The binding site on this DUF1902 domain-containing protein from Bosea sp. poses a mixed chemical problem. A strand offers backbone hydrogen bonds, while the neighbouring helix sets small and aliphatic side chains among carboxylates. A nanobody has to cover the nonpolar surface without leaving those polar groups stranded.

Target sequence: MDSKLALRVFVSHDAANSVWFVVESDIPGLNVEAPSLDALVEAVTDLAPDLIGDNMRDRDRASSEIAISIRHQLTVKPLQAA

Starting nanobody: QVQLQESGGGLVQAGGSLRLSCAVSGIIFSSYKLYWYRQAPGKQRELVAIIYIEGGLNYADSAKGRFTISRDNTKNTVYLQMDNLKPEDTAVYYCNADLDEGEYWGQGTQVTVSS

Folding the sequences together gives this model.
């Protein structure tokens, strides 16, 4: 059993209020808010096993380990090449 | 001995607000994540909100956007601010700490939301 199930957790940062929060995830019931990305990771790591077991019965139970990808998308403008 | 004492419940009309408190003794309060649960008549106890040691929060879908969990480590107290209350929020509310041994439950505090 070497296949890995990867579940995505999309996060955003509200800099005005100094809060990281889950915008959308593959894990139902995951509605985390946190003052830092480290605190968000703590909460996700703690909750995910129970939420996966409770809410994702037959879909993702084949894997012995489940990977969680925490994603925050940034937009930048590249410097102009010389 | 761990002791949990919930308070702040009462009767309120729909759309109203309540603030629940839970005083905790018998543990090093700042070292534990804390929970609010509720149990309506004829239903199983359900998780409402979590507050983690490092300040992370999680809310059940039914509570998101209306309820706010917080803690005051100097008073060994966890709070649940409940806004825009609905009749389906009617339940006995319990706090809990993530303890390694057994489950400890207080008497809870009754919240009744009338339409």
């Amino acid at each position: 059993m070497d296949s890995k199930l990867a579940l995505r957790v999309f996060v955003s940062h509200d800099a005005a209020n100094s809060v990281w929060f889950v915008v959308e995830s593959d894990i139902p019931g995951l509605n985390v808010e946190a003052p830092s990305l480290d605190a968000l990771v703590e909460a996700v790591t703690d909750l995910a096993p129970d939420l996966i077991g409770d809410n994702m019965r037959d879909r993702d139970r084949a894997s012995s380990e489940i990977a969680i990808s925490i994603r925050h998308q940034l937009t930048v403008k590249p410097l102009q090449a010389a | 001995q761990v002791q949990l004492q919930e308070s702040g419940g009462g009767l309120v009309q729909a759309g109203g607000s309540l603030r629940l408190s839970c005083a905790v003794s018998g543990i090093i309060f700042s070292s534990y994540k804390l929970y609010w649960y509720r149990q309506a008549p004829g239903k199983q106890r359900e998780l409402v909100a979590i507050i983690y040691i490092e300040g992370g929060l999680n809310y059940a879908d039914s509570a998101k956007g209306r309820f706010t969990i917080s803690r005051d480590n100097t008073k060994n107290t966890v709070y649940l601010q409940m806004d825009n209350l609905k009749p389906e929020d009617t339940a006995v509310y319990y706090c809990n700490a993530d303890l390694d041994e057994g489950e400890y439950w207080g008497q809870g505090t009754q919240v009744t939301v009338s339409s």

Residues are numbered sequentially along each chain, not by an antibody scheme. All structures are predicted, and each mutation's effect is inferred from how a model rates the interface, not from measurement.

The starting design, our first running best, engages mostly through CDR2. Its residues 57 to 59 run along the target strand from Asn31 to Glu33, with framework Asp61 and Lys64 also meeting Asn31. On the target helix, Asp46 takes a salt bridge from CDR1 Lys33 and a hydrogen bond from Tyr52, while Leu47 lies against the binder's Ile50 and Asn58.

## Gly55Val

Gly55Val, in CDR2, is a poorer predicted binder. The glycine only grazes target Glu33, Ala34 and Pro35, and with valine the model cannot place the nanobody confidently. The loop may need glycine's backbone freedom, or lack room for a side chain.

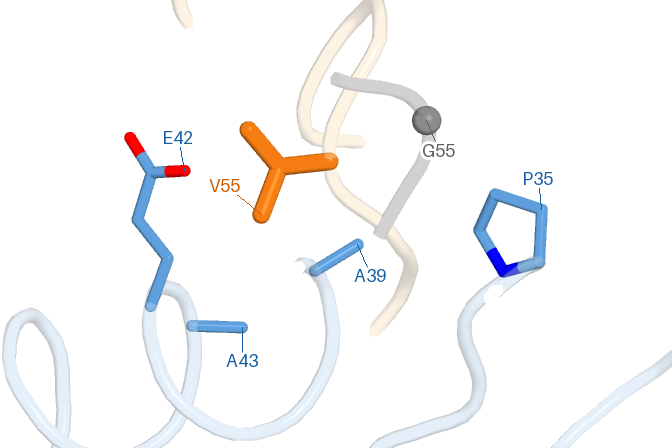
Gly55Val near target Pro35, Ala39, Glu42 and Ala43, with the old side chain gray, the new one orange and target residues blue. Only one of the repeated predictions is pictured each time, with dashes for its possible hydrogen bonds; the text goes by what most predictions agree on, which may be fewer bonds.

## Glu54Trp

Glu54Trp leaves predicted affinity about the same. The CDR2 glutamate sits against target Glu42, a like charge. Tryptophan removes that pairing and lies on Ala39 and Glu42, while the framework gains hydrogen bonds to target Gly29 and Asn31. The contacts do not explain why this brings no benefit.

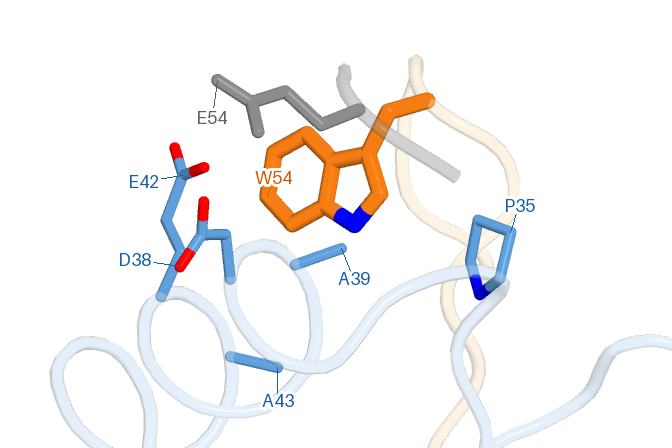
Glu54Trp with target Pro35, Asp38, Ala39, Glu42 and Ala43.

## Lys33Arg, Ile50Leu, Gly56Asn and Asn58Met

With Lys33Arg in CDR1 and Ile50Leu, Gly56Asn and Asn58Met in CDR2, predicted affinity falls sharply. The original residues supply the salt bridge to target Asp46, packing on Leu47 and hydrogen bonds to the strand backbone. The mutant has no reliable pose, and no single mutation can be blamed.

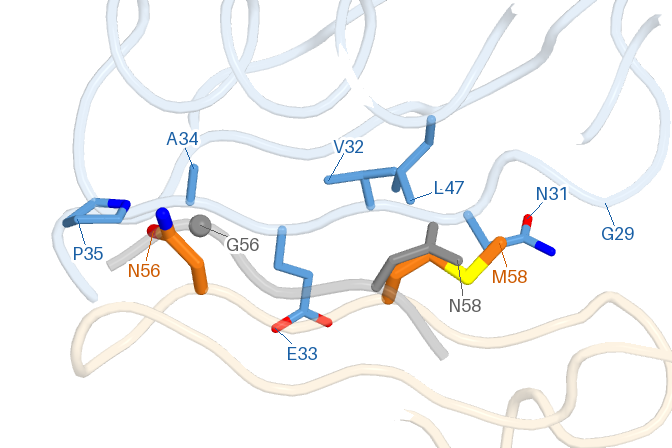
Asn58Met and Gly56Asn beside target Asn31 to Pro35 and Leu47.

## Tyr52Trp

Tyr52Trp is a better predicted binder and becomes the running best. Tyrosine rests on target Ala43 and Asp46 and hydrogen-bonds to the latter. Tryptophan keeps all this and reaches Leu47, while binder Lys33 now also packs against Asp46. The indole probably suits this mixed surface because it covers more nonpolar area and still carries a hydrogen-bond donor.

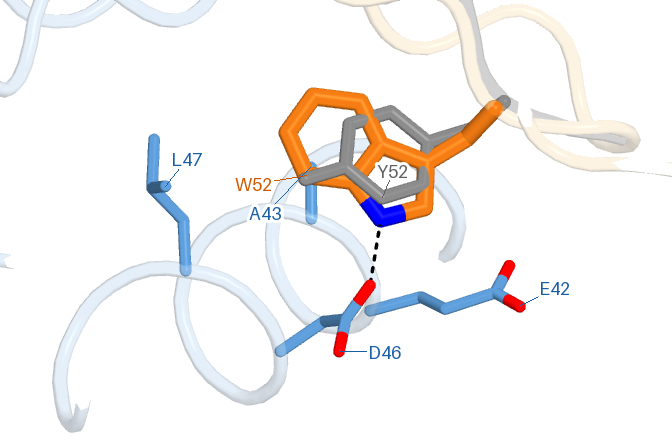
Tyr52Trp against target Glu42, Ala43, Asp46 and Leu47.

## Leu57Lys

Predicted affinity rises again with Leu57Lys, which is carried forward. Both residues make the same backbone-to-backbone hydrogen bond with target Glu33, and framework Lys64 gains a hydrogen bond to Asn31. A positive charge may be welcome near this acidic surface, but Lys57 forms no salt bridge, so that explanation is tentative.

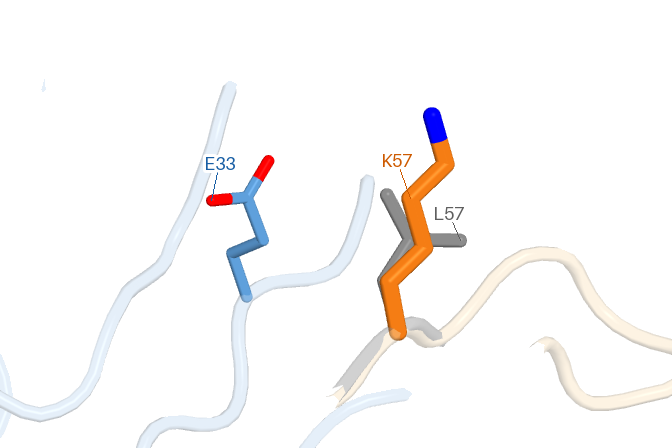
Leu57Lys beside target Glu33.

## Glu54Tyr, Gly56Ala, Asn58Phe and Asp100Glu

The mutant combining Glu54Tyr, Gly56Ala, Asn58Phe and Asp100Glu outperforms the running best in silico, and all four mutations are kept. Ala56 settles on target Ala34 and Ala39, where glycine made only glancing contact. Phe58 gives up asparagine's hydrogen bonds to the backbone of Gly29, Asn31 and Val32 but still packs on Val32 and Leu47.

Binder Tyr59 gains a backbone-to-backbone bond with Asn31 and loses its packing on Glu33, and Ile50 loosens from Leu47. Position 54 only brushes the target before and after, and CDR3 position 100 stays clear. Better nonpolar fit at 56 and 58 is a plausible cause, though the credit belongs to the set.

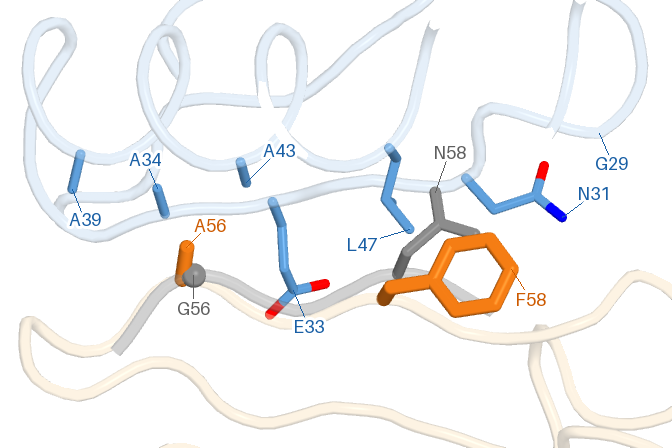
Asn58Phe and Gly56Ala with target Asn31, Glu33, Ala34, Ala39, Ala43 and Leu47.

## Ala56Tyr

Ala56Tyr is far less likely to bind, by the model. The tyrosine leaves alanine's niche at target Ala34 and Ala39, lies across Ala43, Asp46 and Leu47, and hydrogen-bonds to Asp46. Meanwhile binder Trp52 loses its hold on Ala43 and Asp46. The large ring appears to compete with the tryptophan, so its new contacts come at a neighbour's expense.

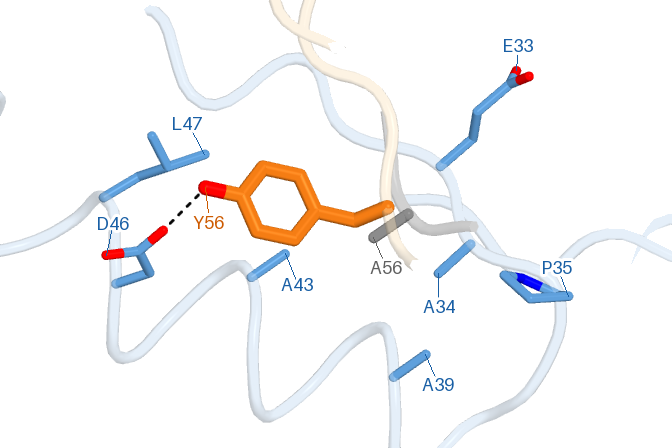
Ala56Tyr among target Ala34, Ala39, Ala43, Asp46 and Leu47.

## Tyr32Ser

Tyr32Ser makes no appreciable difference in silico, and tyrosine stays. Although this CDR1 position adjoins the binder's salt-bridging Lys33, neither side chain makes steady contact with the target.

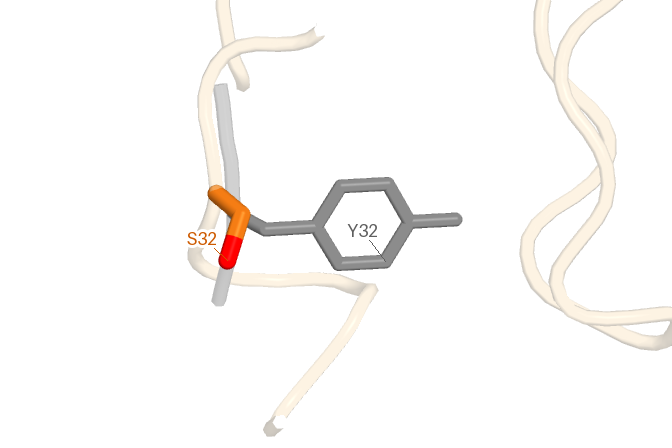
Tyr32Ser, with no target residue close enough to draw.

## Ile50Glu, Tyr54Arg, Lys57Ile and Tyr59Val

Together, Ile50Glu, Tyr54Arg, Lys57Ile and Tyr59Val give a much poorer predicted binder. Arg54 gains a salt bridge to target Glu42 and packs on Asp38 and Ala39. Ile57 and Val59 preserve the backbone bonds to the strand, with Ile57 also resting on Glu33. Glu50, like isoleucine, just skims Leu47.

These contacts do not account for the drop. A carboxylate beside Leu47 could be costly, as could replacing Lys57's positive charge with Glu50's negative one near an acidic target, but neither is tested alone.

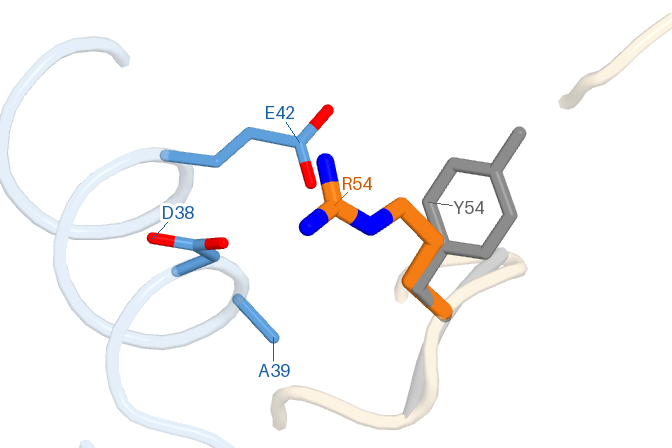
Tyr54Arg with target Asp38, Ala39 and Glu42.

## Trp52Pro, Tyr54His, Gly55Arg and Lys57Arg

Predicted affinity falls steeply with Trp52Pro, Tyr54His, Gly55Arg and Lys57Arg. Pro52 retains none of tryptophan's contacts with the target helix, His54 makes no lasting contact, and Arg55 only grazes Ala34 and Pro35. Binder Ala56 also loses target Ala39, and Phe58 loses Val32. Arg57 adds a salt bridge to Glu33, which does not rescue the mutant. Losing the indole is a likely contributor, though the other mutations may share the cost.

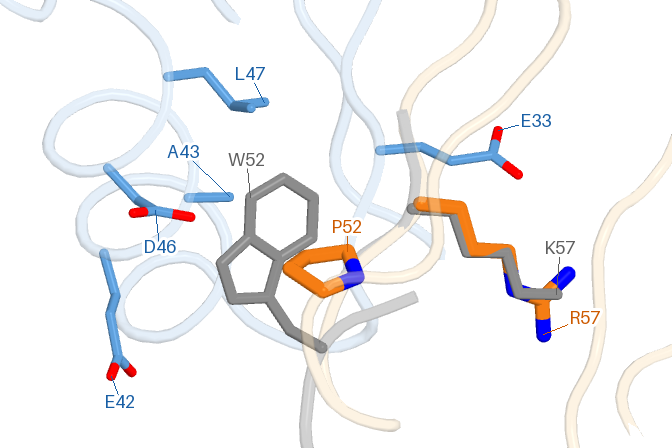
Lys57Arg and Trp52Pro with target Glu33, Ala43, Asp46 and Leu47.

## Phe58Tyr

Phe58Tyr is about as likely to bind, by the model, so phenylalanine remains. Both rings lie on target Val32 and Leu47, and the hydroxyl adds no hydrogen bond to the target.

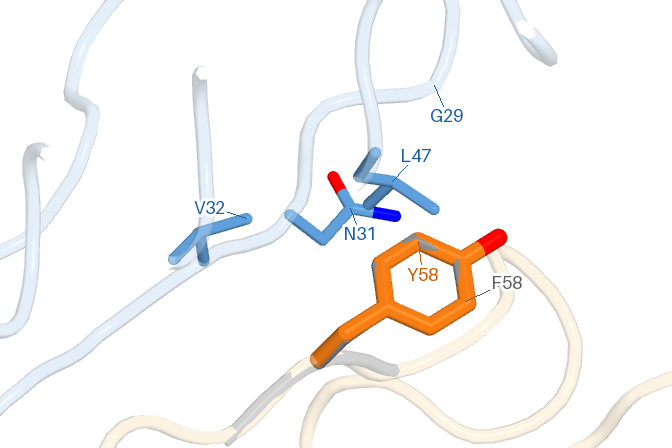
Phe58Tyr beside target Gly29, Asn31, Val32 and Leu47.

## Phe58Leu

Phe58Leu underperforms in silico. Leucine still touches target Val32 and Leu47, but the surrounding loop's contacts shift: Ala56 loses Ala39, while Tyr54 leans on Glu42, and Lys57 and Tyr59 on Glu33. Since tyrosine is tolerated, a broad aromatic ring probably seats the loop better than a smaller aliphatic group.

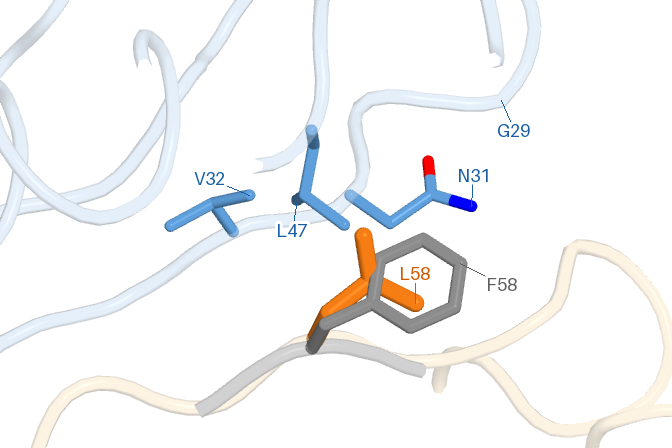
Phe58Leu beside target Gly29, Asn31, Val32 and Leu47.

## Leu34Phe

With Leu34Phe, predicted affinity holds steady, and leucine is retained. Neither residue at this CDR1 position engages the target, so the extra bulk has nothing there to cover.

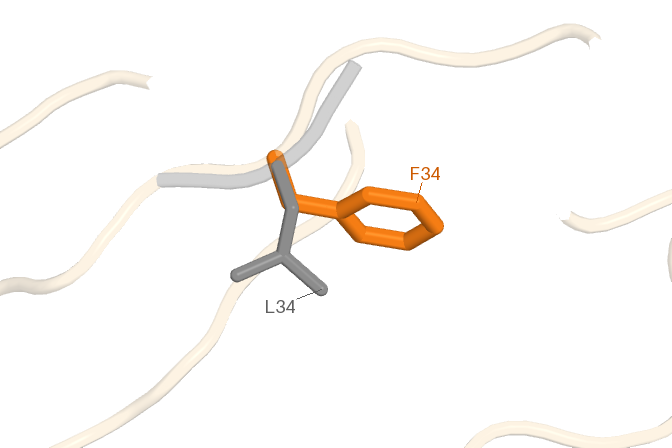
Leu34Phe, with no target residue within drawing range.

## Glu101Val

Glu101Val performs much like the running best in silico and is not adopted. It removes a negative charge from CDR3, but neither glutamate nor valine has a stable target contact.

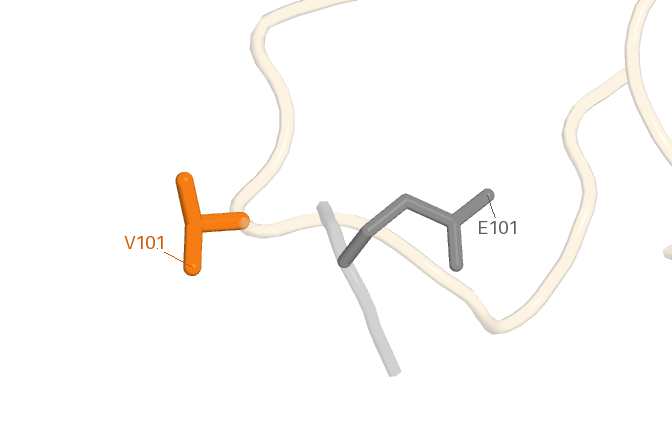
Glu101Val, with the old binder laid onto the new pose and no target residue near enough to draw.

## Ile28Thr, Trp52Leu, Gly55Leu and Phe58Val

The combination of Ile28Thr, Trp52Leu, Gly55Leu and Phe58Val is much less likely to bind, by the model. Leu52 keeps only target Ala43, losing Leu47, Asp46 and the hydrogen bond. Val58 still meets Val32 and Leu47, and Leu55 now rests on Pro35, but binder Ala56 slips off Ala39. CDR1 position 28 stays out of contact. Shrinking both aromatics and replacing the glycine could each contribute, in line with the earlier single mutants.

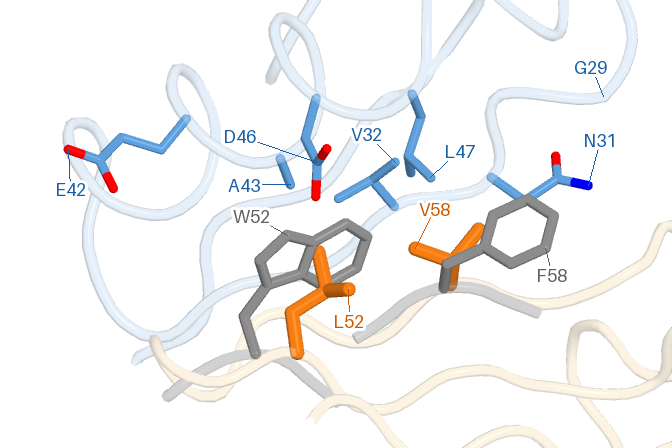
Trp52Leu and Phe58Val with target Val32, Ala43, Asp46 and Leu47.

## Asp98Arg

Asp98Arg leaves predicted affinity essentially unchanged, so aspartate stays. Neither residue at this CDR3 position holds a target contact, which suggests that adding positive charge away from the interface achieves little.

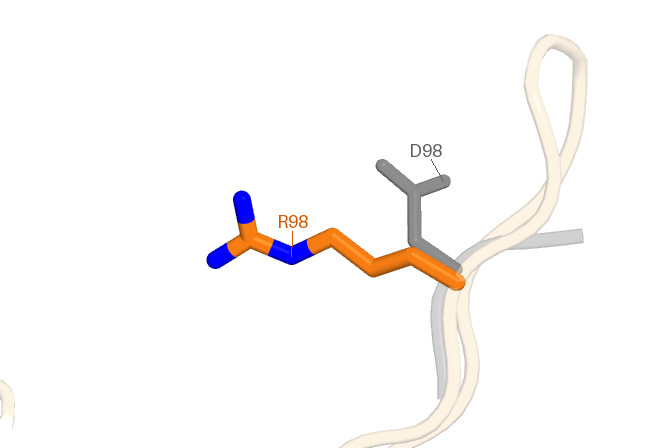
Asp98Arg, with no target residue close enough to show.

## What the predictions favor

The best design overall carries Tyr52Trp, Glu54Tyr, Gly56Ala, Leu57Lys, Asn58Phe and Asp100Glu. It is a far better predicted binder than the starting nanobody, with a confidently modelled interface.

Final nanobody: QVQLQESGGGLVQAGGSLRLSCAVSGIIFSSYKLYWYRQAPGKQRELVAIIWIYGAKFYADSAKGRFTISRDNTKNTVYLQMDNLKPEDTAVYYCNADLEEGEYWGQGTQVTVSS

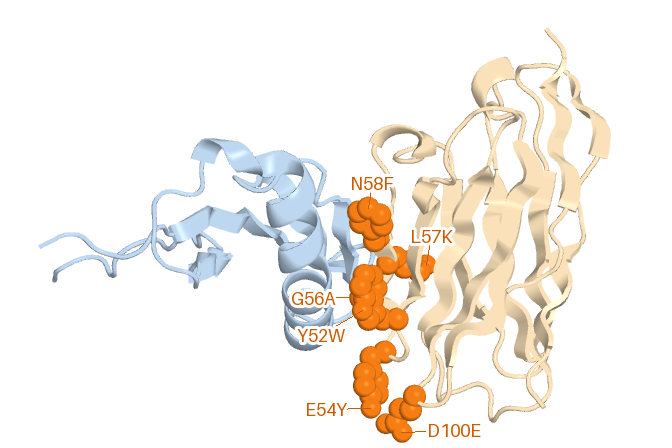
The whole final complex, with the target pale blue, the binder pale orange and side chains that differ from the start as orange spheres.

The predictions favor a CDR2 that grips both helix and strand. Position 52 does best with tryptophan, covering target Ala43 and Leu47 while hydrogen-bonding to Asp46, the salt-bridge partner of binder Lys33. Position 58 suits phenylalanine or tyrosine over Val32 and Leu47, and position 56 a small residue such as alanine against Ala34 and Ala39. Positions 57 and 59 bond to the strand through their backbones, with lysine preferred to leucine at 57, and framework Asp61 and Lys64 flank target Asn31.

The model argues against replacing Gly55, adding bulk at 56, or trading the aromatics at 52 and 58 for smaller side chains. New salt bridges to target Glu33 or Glu42 do not compensate for unfavourable changes elsewhere, and single mutations at CDR1 and CDR3 positions that do not touch the target offer no predicted gain.